A phenylalanine on a helix, with an arginine next to it and a β-strand running alongside, marked the site chosen on the bacterial target ATPase P.

The target sequence, possibly a single domain of the protein, was: MIAINIPGFKSIQATRLVLDYNGTLAIDGLLIPGVKELLDSLAGNMEIHVITADTFRKAEDELRNIECTIVVLTGENQANKKADCISKLGAEKVIAVGNGRNDALMLKNAALGIAVIQQEGASKEAVLNADIICNDIKDALELMQKPLRLIATLRN

The starting minibinder, 66 residues long, was: MTEMERRVERVFKRLEEGRKKQEEEKEARKKAGEKGKTYSDEAFFYMLYEDGEITKEELEEAAARN

Predicted starting complex, target first:
């Protein structure tokens, strides 16, 4: 669990980490180097859920040795389906990380939303609906273990 | 009970079997000090569909009811 009181923002008591795969954890379907180690270090404290789509088999292979739950969402209305996913987990207990337009609602509704701007970029909607913006997924994942960074960024 | 309802009920029975198997594998990995992935219910339905075990209609109905 990550429990942080951020003056002027809110108190966060998160037990779930929900991560989009493509553009967030992975580039061209391949897990970004260093991400596995950071997820391994978080798995003891957080339930990790990785959302993937029609590249499921590539993500499955890349994630095979990571303690996580693979979530496959197919069909239309992906933004609503991602938001429904975190609602079922308890949105107030979720830290969400994404980059795409269909991540924006999930990032808005989570206890903490993080947008990452990497090689695939980030949508305007993801950026505008996140609480924090990072230019590297590894920095975003490290925030989960560095509460003073989160407080310094979000405090009022 | 309709034929589609019977088909979907069989899909849910397979889901329960898959959940049990996943939990057993997770416990075995934990005892061995290993890490590994699990699947959401939706991912399990999708795997059954990709393997030709259920139709797209059965996938969509099971997902909608879950």
């Amino acid at each position: 669990m990550i429990a942080i009181n951020i003056p002027g923002f809110k108190s966060i008591q998160a037990t779930r980490l929900v991560l989009d795969y493509n553009g967030t954890l992975a580039i061209d379907g391949l897990l970004i180097p260093g991400v596995k180690e950071l997820l391994d270090s978080l798995a003891g404290n957080m339930e990790i859920h990785v959302i993937t789509a029609d590249t499921f088999r590539k993500a499955e292979d890349e994630l095979r040795n990571i303690e996580c739950t693979i979530v496959v969402l197919t069909g239309e209305n992906q933004a609503n389906k991602k938001a429904d996913c975190i609602s079922k987990l308890g949105a107030e207990k979720v830290i969400a990380v994404g980059n795409g337009r269909n991540d924006a609602l999930m990032l808005k509704n989570a206890a903490l939303g993080i947008a990452v701007i990497q090689q695939e970029g980030a949508s305007k909607e993801a950026v505008l609906n996140a609480d924090i913006i990072c230019n590297d997924i590894k920095d975003a994942l490290e925030l989960m273990q560095k509460p003073l960074r989160l407080i310094a960024t979000l405090r009022n | 009970m309709t034929e589609m309802e019977r088909r979907v009920e069989r899909v849910f029975k397979r889901l329960e079997e898959g959940r049990k198997k996943q939990e057993e594998e997770k416990e075995a990995r934990k005892k061995a000090g290993e890490k590994g992935k699990t699947y959401s219910d939706e991912a399990f339905f999708y795997m059954l569909y990709e393997d030709g075990e259920i139709t797209k209609e059965e996938l969509e109905e099971a997902a909608a009811r879950n």

All structures and binding effects described here came from computation, and none from measurement.

In the starting model, binder loop residues T38 and S40 paired with the target backbone at C68 and I70. The binder's Y39, Y46 and M47 gathered around the phenylalanine, target F56, while its E50 and D51 formed salt bridges with target R57. Each design was made from the best one so far, called the parent.

## Design 1: A63→Y

A63, in the binder's third helix, had no steady contact with the target. The predicted affinity of the A63→Y variant came out ahead of the parent's, and the mutation was kept. The tyrosine hydrogen-bonded to the backbone of target V72, probably giving this helix a foothold that alanine could not. Salt bridges appeared from binder K35 and E60 to target D40 and K81, respectively, and binder E42 met target L73, although binder D51 lost its bridge.

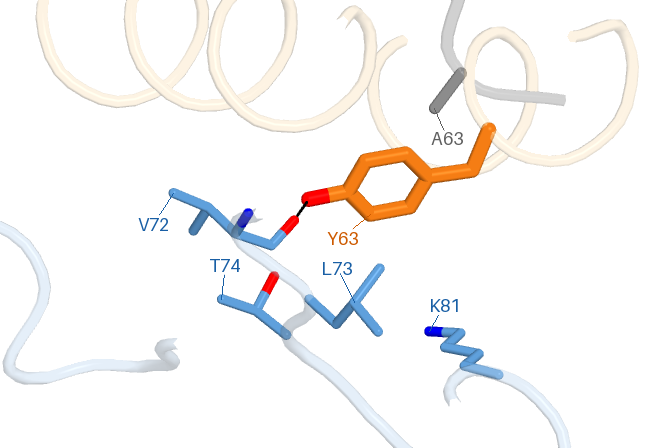
A63→Y beside target V72, L73, T74 and K81, with the old side chain gray, the new one orange and target residues blue. Each close-up shows one of several predicted models, with close polar atoms joined by dashes; the text counts only contacts that most of the models share.

## Design 2: S40→D

Binder S40 bonded to the backbone of target I70 through both its main chain and its hydroxyl, and rested against V71. Modelled with the target, the S40→D variant seemed a far weaker binder. The pose changed, and the aspartate only grazed target V71, V72 and T74. A carboxylate cannot donate a hydrogen bond as a hydroxyl does, which may have undone the pairing with the strand.

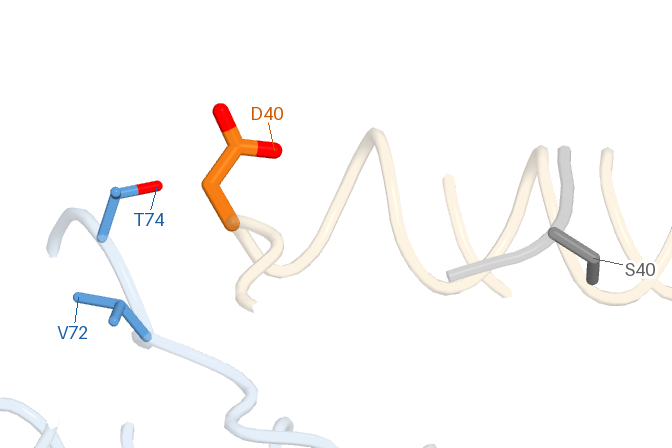
S40→D near target V72 and T74, with the old binder laid onto the new pose.

## Design 3: Y46→W

Y46, in the binder's second helix, lay against target F56, V72 and T74. Y46→W was predicted to leave the binder poorer than the parent. Tryptophan kept those neighbours and reached target D54, but contacts were lost elsewhere, including those of binder Y39 with target F56 and binder E42 with target L73. The larger ring seemed to fit at the expense of the surrounding packing.

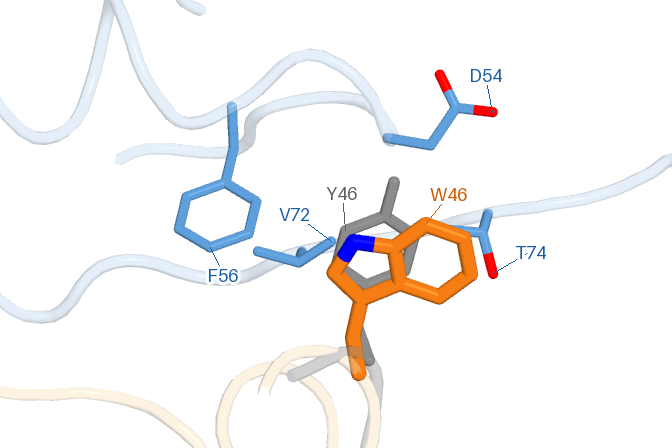
Y46→W with target D54, F56, V72 and T74.

## Design 4: M47→Q

Binder M47, next along the helix, leaned on target F56. Set against the parent, M47→Q fell behind in computed affinity. Glutamine made only glancing contact with target F56 and R57. It is about as long as methionine, but its polar amide was probably a worse partner for an aromatic ring than the thioether had been.

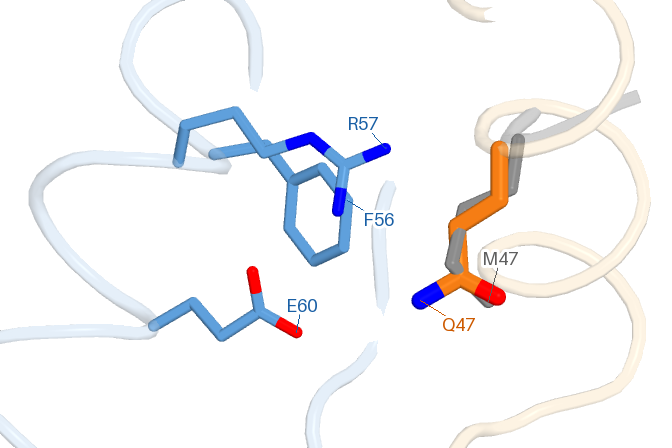
M47→Q with target F56, R57 and E60.

## Design 5: A43→Y

The methyl group of A43, also in the binder's second helix, sat against target V72. In the modelled complex, the A43→Y variant appeared to bind far more weakly than the parent. The new ring touched target F56 as well as V72, while binder Y39 lost its hold on F56. The tyrosines may have competed for the same space.

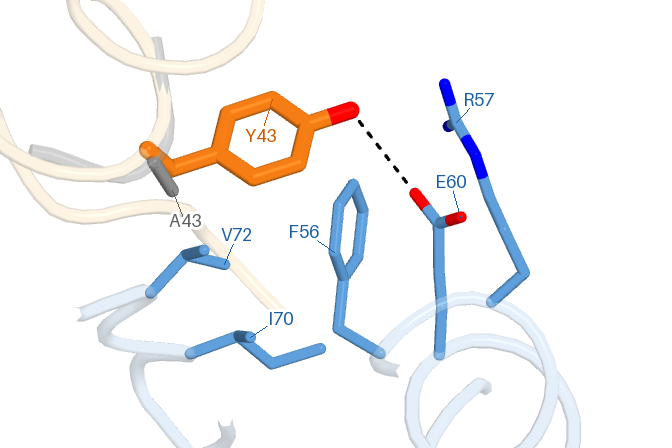
A43→Y among target F56, R57, E60, I70 and V72.

## Design 6: K37→P

K37, in the binder's loop, lay along target E60, R64 and I70. K37→P was predicted to make a better binder, and joined A63→Y in the parent. Proline retained the packing with target R64 and I70, although binder G36 lost its backbone hydrogen bond to target E67. The gain may have come from stiffening the loop just before it paired with the target, or from removing a positive charge beside the arginine.

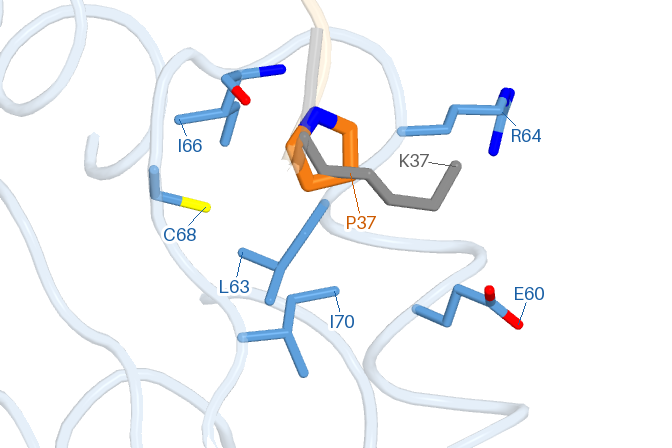
K37→P with target E60, L63, R64, I66, C68 and I70.

## Design 7: E42→T

E42, early in the binder's second helix, touched target V71 and L73 and formed a salt bridge with K88. The predicted affinity of E42→T came out about even with that of the parent, which was retained. Threonine stayed against target L73 and hydrogen-bonded to the V72 backbone. That bond plausibly offset the loss of the salt bridge.

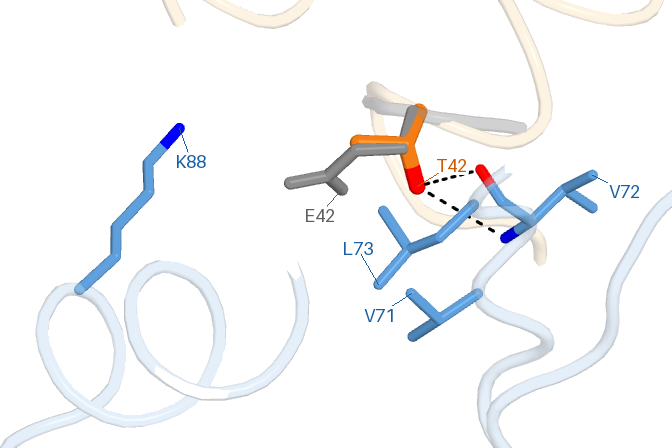
E42→T with target V71, V72, L73 and K88.

## Design 8: K30→R

K30, in the binder's first helix, made no lasting contact with the target. Modelled in the complex, the K30→R variant seemed to bind much as the parent did and was not kept. Arginine preserved the charge and likewise found no partner.

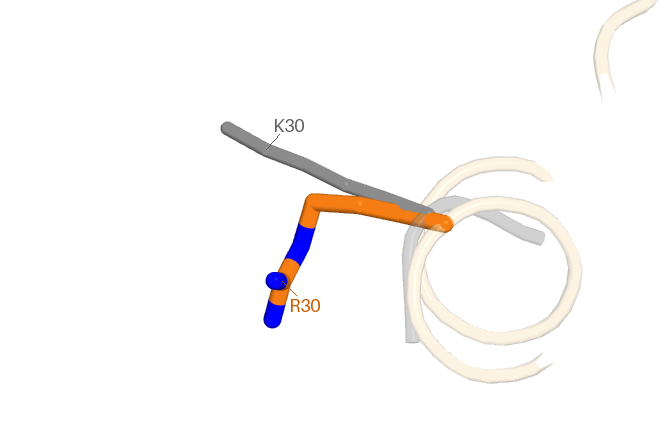
K30→R, with no target residue near enough to be drawn.

## Design 9: R65→L

R65, at the end of the binder's third helix, also had no regular partner on the target. R65→L was predicted to give a poorer binder than the parent. Leucine made no steady contact either, so the interface contacts did not explain the loss.

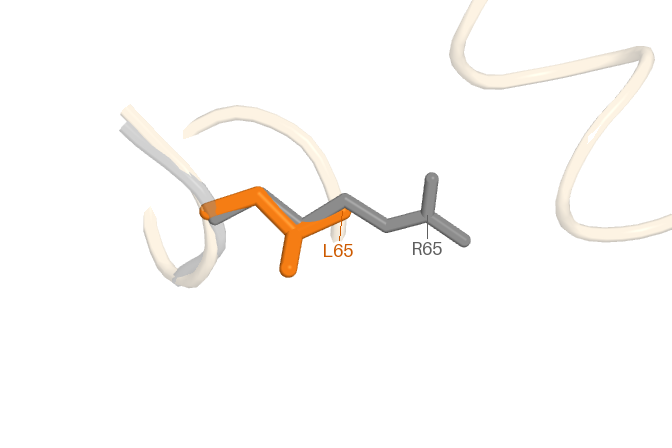
R65→L, with no target residue within drawing range.

## Design 10: Y63→F

In the current parent, binder Y63 lay against target L73 and K81 and hydrogen-bonded to the backbones of V72 and T74 and to the T74 side chain. In computed affinity, Y63→F came out far behind. Phenylalanine merely brushed target T74, and binder E42 parted from target L73. The hydroxyl had apparently been what held the ring in place.

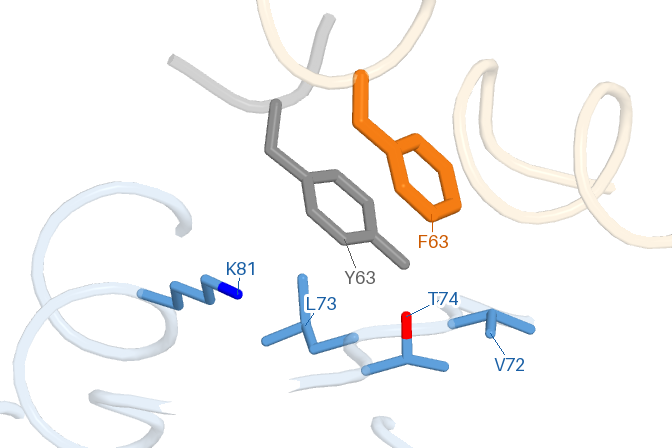
Y63→F with target V72, L73, T74 and K81.

## Design 11: Y63→D

Y63→D replaced the same binder tyrosine, with its hydrogen bonds and packing, by a short acid. The modelled variant seemed about as strong a binder as the parent, and tyrosine stayed. Aspartate had no steady target contact, and the bridge from binder E60 to target K81 disappeared. The contacts did not explain why this was tolerated when phenylalanine was not, but the result cautioned against treating the tyrosine's bonds as indispensable.

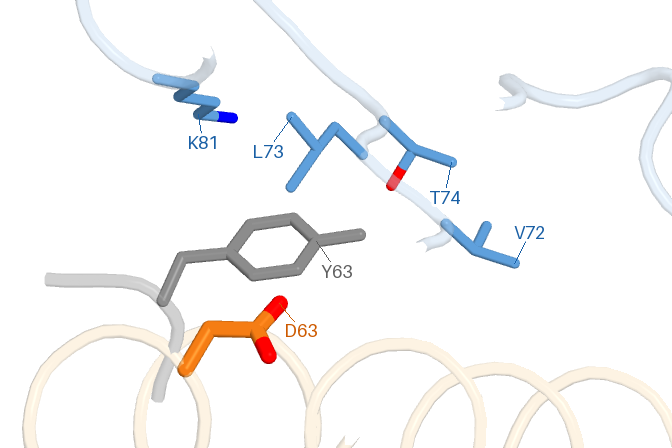
Y63→D with target V72, L73, T74 and K81.

## Design 12: Y39→F

Binder loop residue Y39 nestled among target F56, E60 and I70 and hydrogen-bonded to that glutamate. Y39→F was predicted to weaken binding relative to the parent. The ring kept its packing but lost the hydrogen bond, and binder K35 lost its bridge to target D40. The hydroxyl therefore seemed to contribute something that packing alone could not.

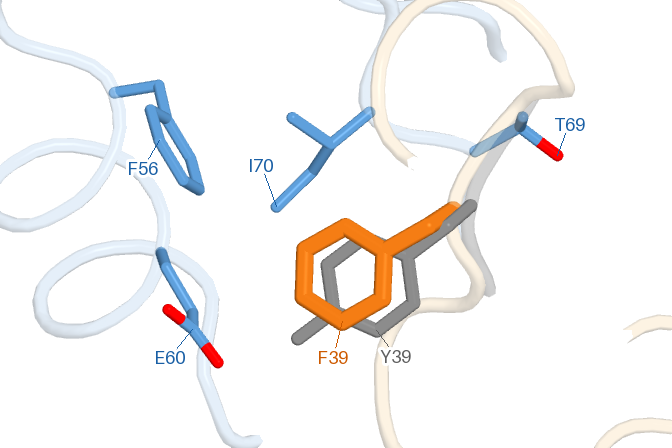
Y39→F with target F56, E60, T69 and I70.

## Design 13: E50→K

E50, in the binder's second helix, formed a salt bridge with target R57. The predicted affinity of E50→K fell far short of the parent's. Lysine found no steady partner, and in the third helix binder E60 lost its bridge to target K81 and binder Y63 its bond to target V72. Reversing the charge probably turned attraction to the arginine into repulsion.

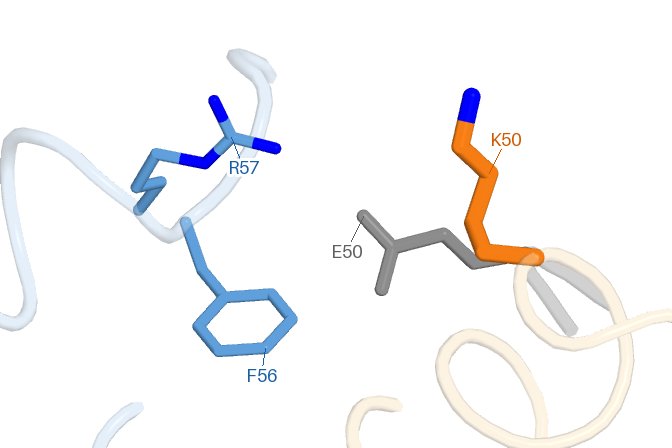
E50→K with target F56 and R57.

## Design 14: M47→W

M47→W put a large aromatic group where the binder's methionine met target F56. In the model, the variant looked a far weaker binder than the parent. Tryptophan scarcely reached target R57 and did not settle on F56. Binder Y39 also left that ring, and binder S40 and Y63 lost hydrogen bonds to the target strand. Taken with the glutamine result, this suggested a need for a side chain both nonpolar and slender.

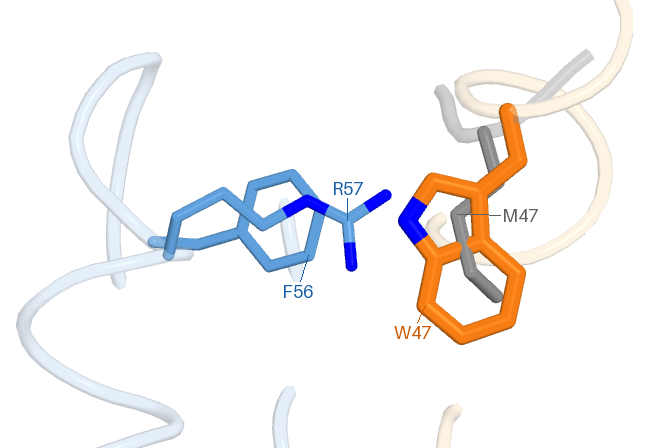
M47→W with target F56 and R57.

## Design 15: A43→V

A43→V modestly enlarged the binder alanine that rested on target V72. It was predicted to leave the binder poorer than the parent. Valine touched target F56, I70, V71 and V72, but binder E42 shifted from target L73 and K88 to V72, and binder Y63 lost its bond to that valine's backbone. As with tyrosine, added bulk seemed to gain local contacts while disturbing others.

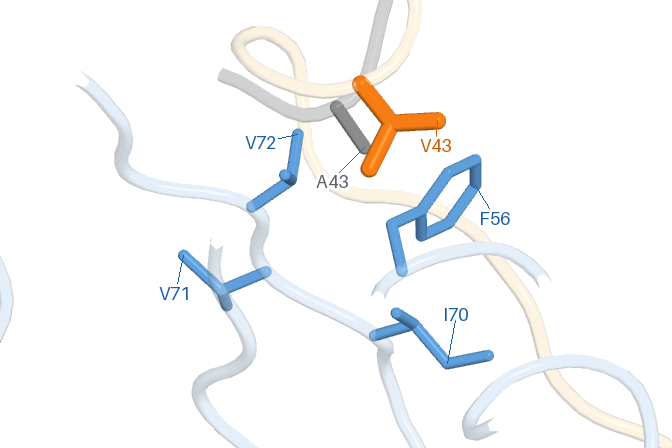
A43→V among target F56, I70, V71 and V72.

## Design 16: G18→F/E34→I/E42→T

Binder G18, in the first helix, and E34, in the loop, had no steady target contacts, whereas E42 met target V71, L73 and K88. The computed affinity of G18→F/E34→I/E42→T came out ahead of the parent's, and all three mutations were carried forward.

Binder T42 again bonded to the backbone of target V72 and touched L73, while the binder's F18 and I34 made no steady contact. Binder R29 gained a salt bridge to target E67, and binder T38 lost a hydrogen bond to target T69. Binder K35 settled against target D40, close to the like charge of K36. Since E42→T alone had been neutral, the other mutations probably mattered, perhaps by shaping the binder's own fold, but no single one could be credited.

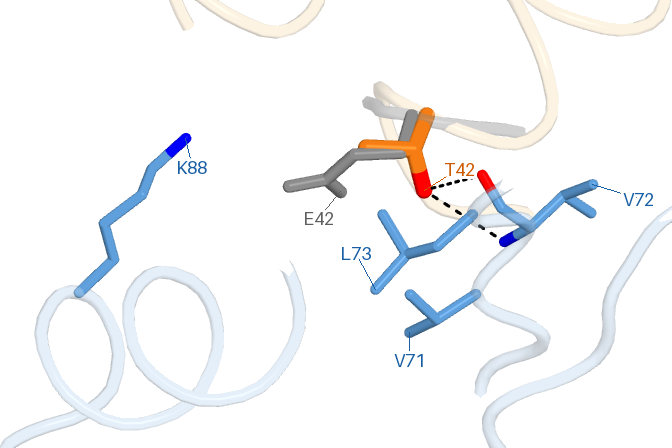
E42→T with target V71, V72, L73 and K88.

## Design 17: K30→R

Binder K30 still lacked a target contact in the new parent. Modelled in this background, the K30→R variant seemed no different in binding strength and was set aside. Arginine did not engage the target, and the neighbouring bridge from binder R29 to target E67 was lost, suggesting that this bridge contributed little.

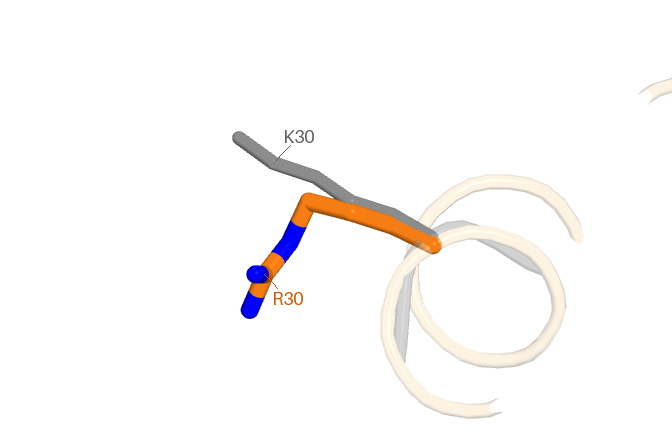
K30→R, with no target residue close enough to show.

## Design 18: F44→Y

F44 belonged to the binder's second helix but had no steady contact with the target. F44→Y was predicted to leave binding about unchanged, and the parent stood. Tyrosine made no contact either, so its hydroxyl presumably had nothing to add to the interface.

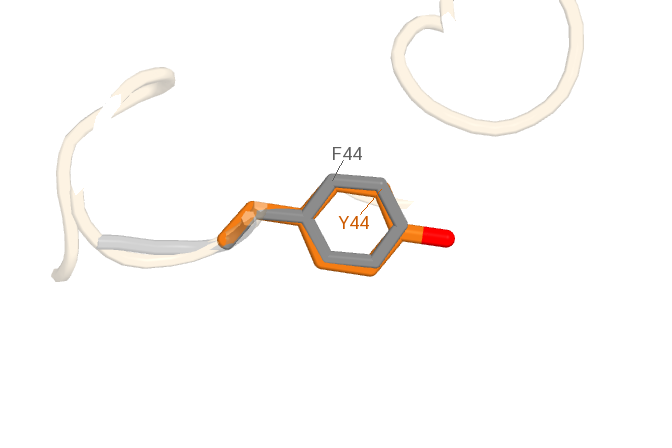
F44→Y, with no target residue near enough to appear.

## Design 19: M4→F

M4, near the start of the binder's first helix, did not engage the target. In predicted affinity, M4→F came out about level with the parent and was not adopted. Phenylalanine also remained outside the interface, the likely reason it made little difference.

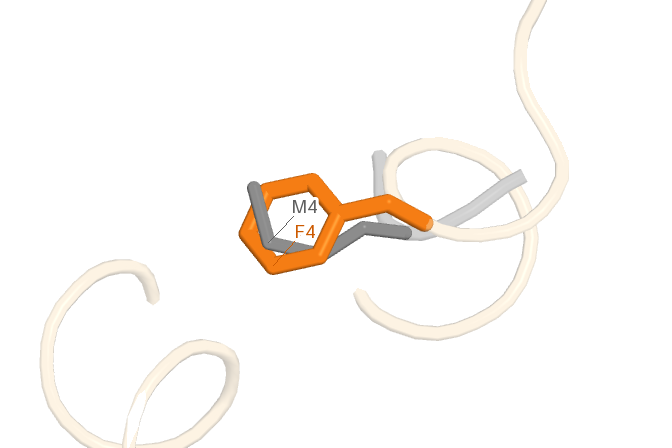
M4→F, with no target residue close enough to be drawn.

## The resulting binder

Design 16 was the best overall and was predicted to bind far better than the starting binder, with a confidently modelled interface. It carried G18→F/E34→I/K37→P/E42→T/A63→Y.

Its sequence was: MTEMERRVERVFKRLEEFRKKQEEEKEARKKAGIKGPTYSDTAFFYMLYEDGEITKEELEEAYARN

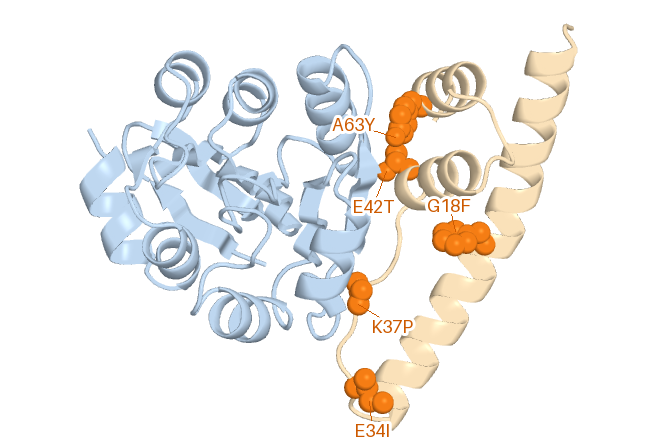
The whole final complex, with the target pale blue, the binder pale orange and side chains that differ from the start as orange spheres.

The predictions favored a binder whose loop paired with the target backbone at C68 and I70, with proline at binder position 37 and serine at 40. Around target F56, they favored a close fit of binder side chains: tyrosine at 39, with its hydroxyl on target E60, a small alanine at 43, tyrosine at 46 and a flexible, nonpolar methionine at 47. Target R57 called for an acid at binder position 50. Along the target strand, binder position 42 accepted glutamate or threonine, and at 63 tyrosine outperformed alanine and phenylalanine, although aspartate did about as well.

The predictions went against extra bulk at binder positions 43, 46 and 47, a polar amide at 47, an acid at 40, a positive charge at 50 and phenylalanine in place of tyrosine at 39 or 63. Conservative mutations outside the interface changed little, although R65→L was unfavorable there. Side chains that touched more of the target were not favored when they displaced contacts already in place.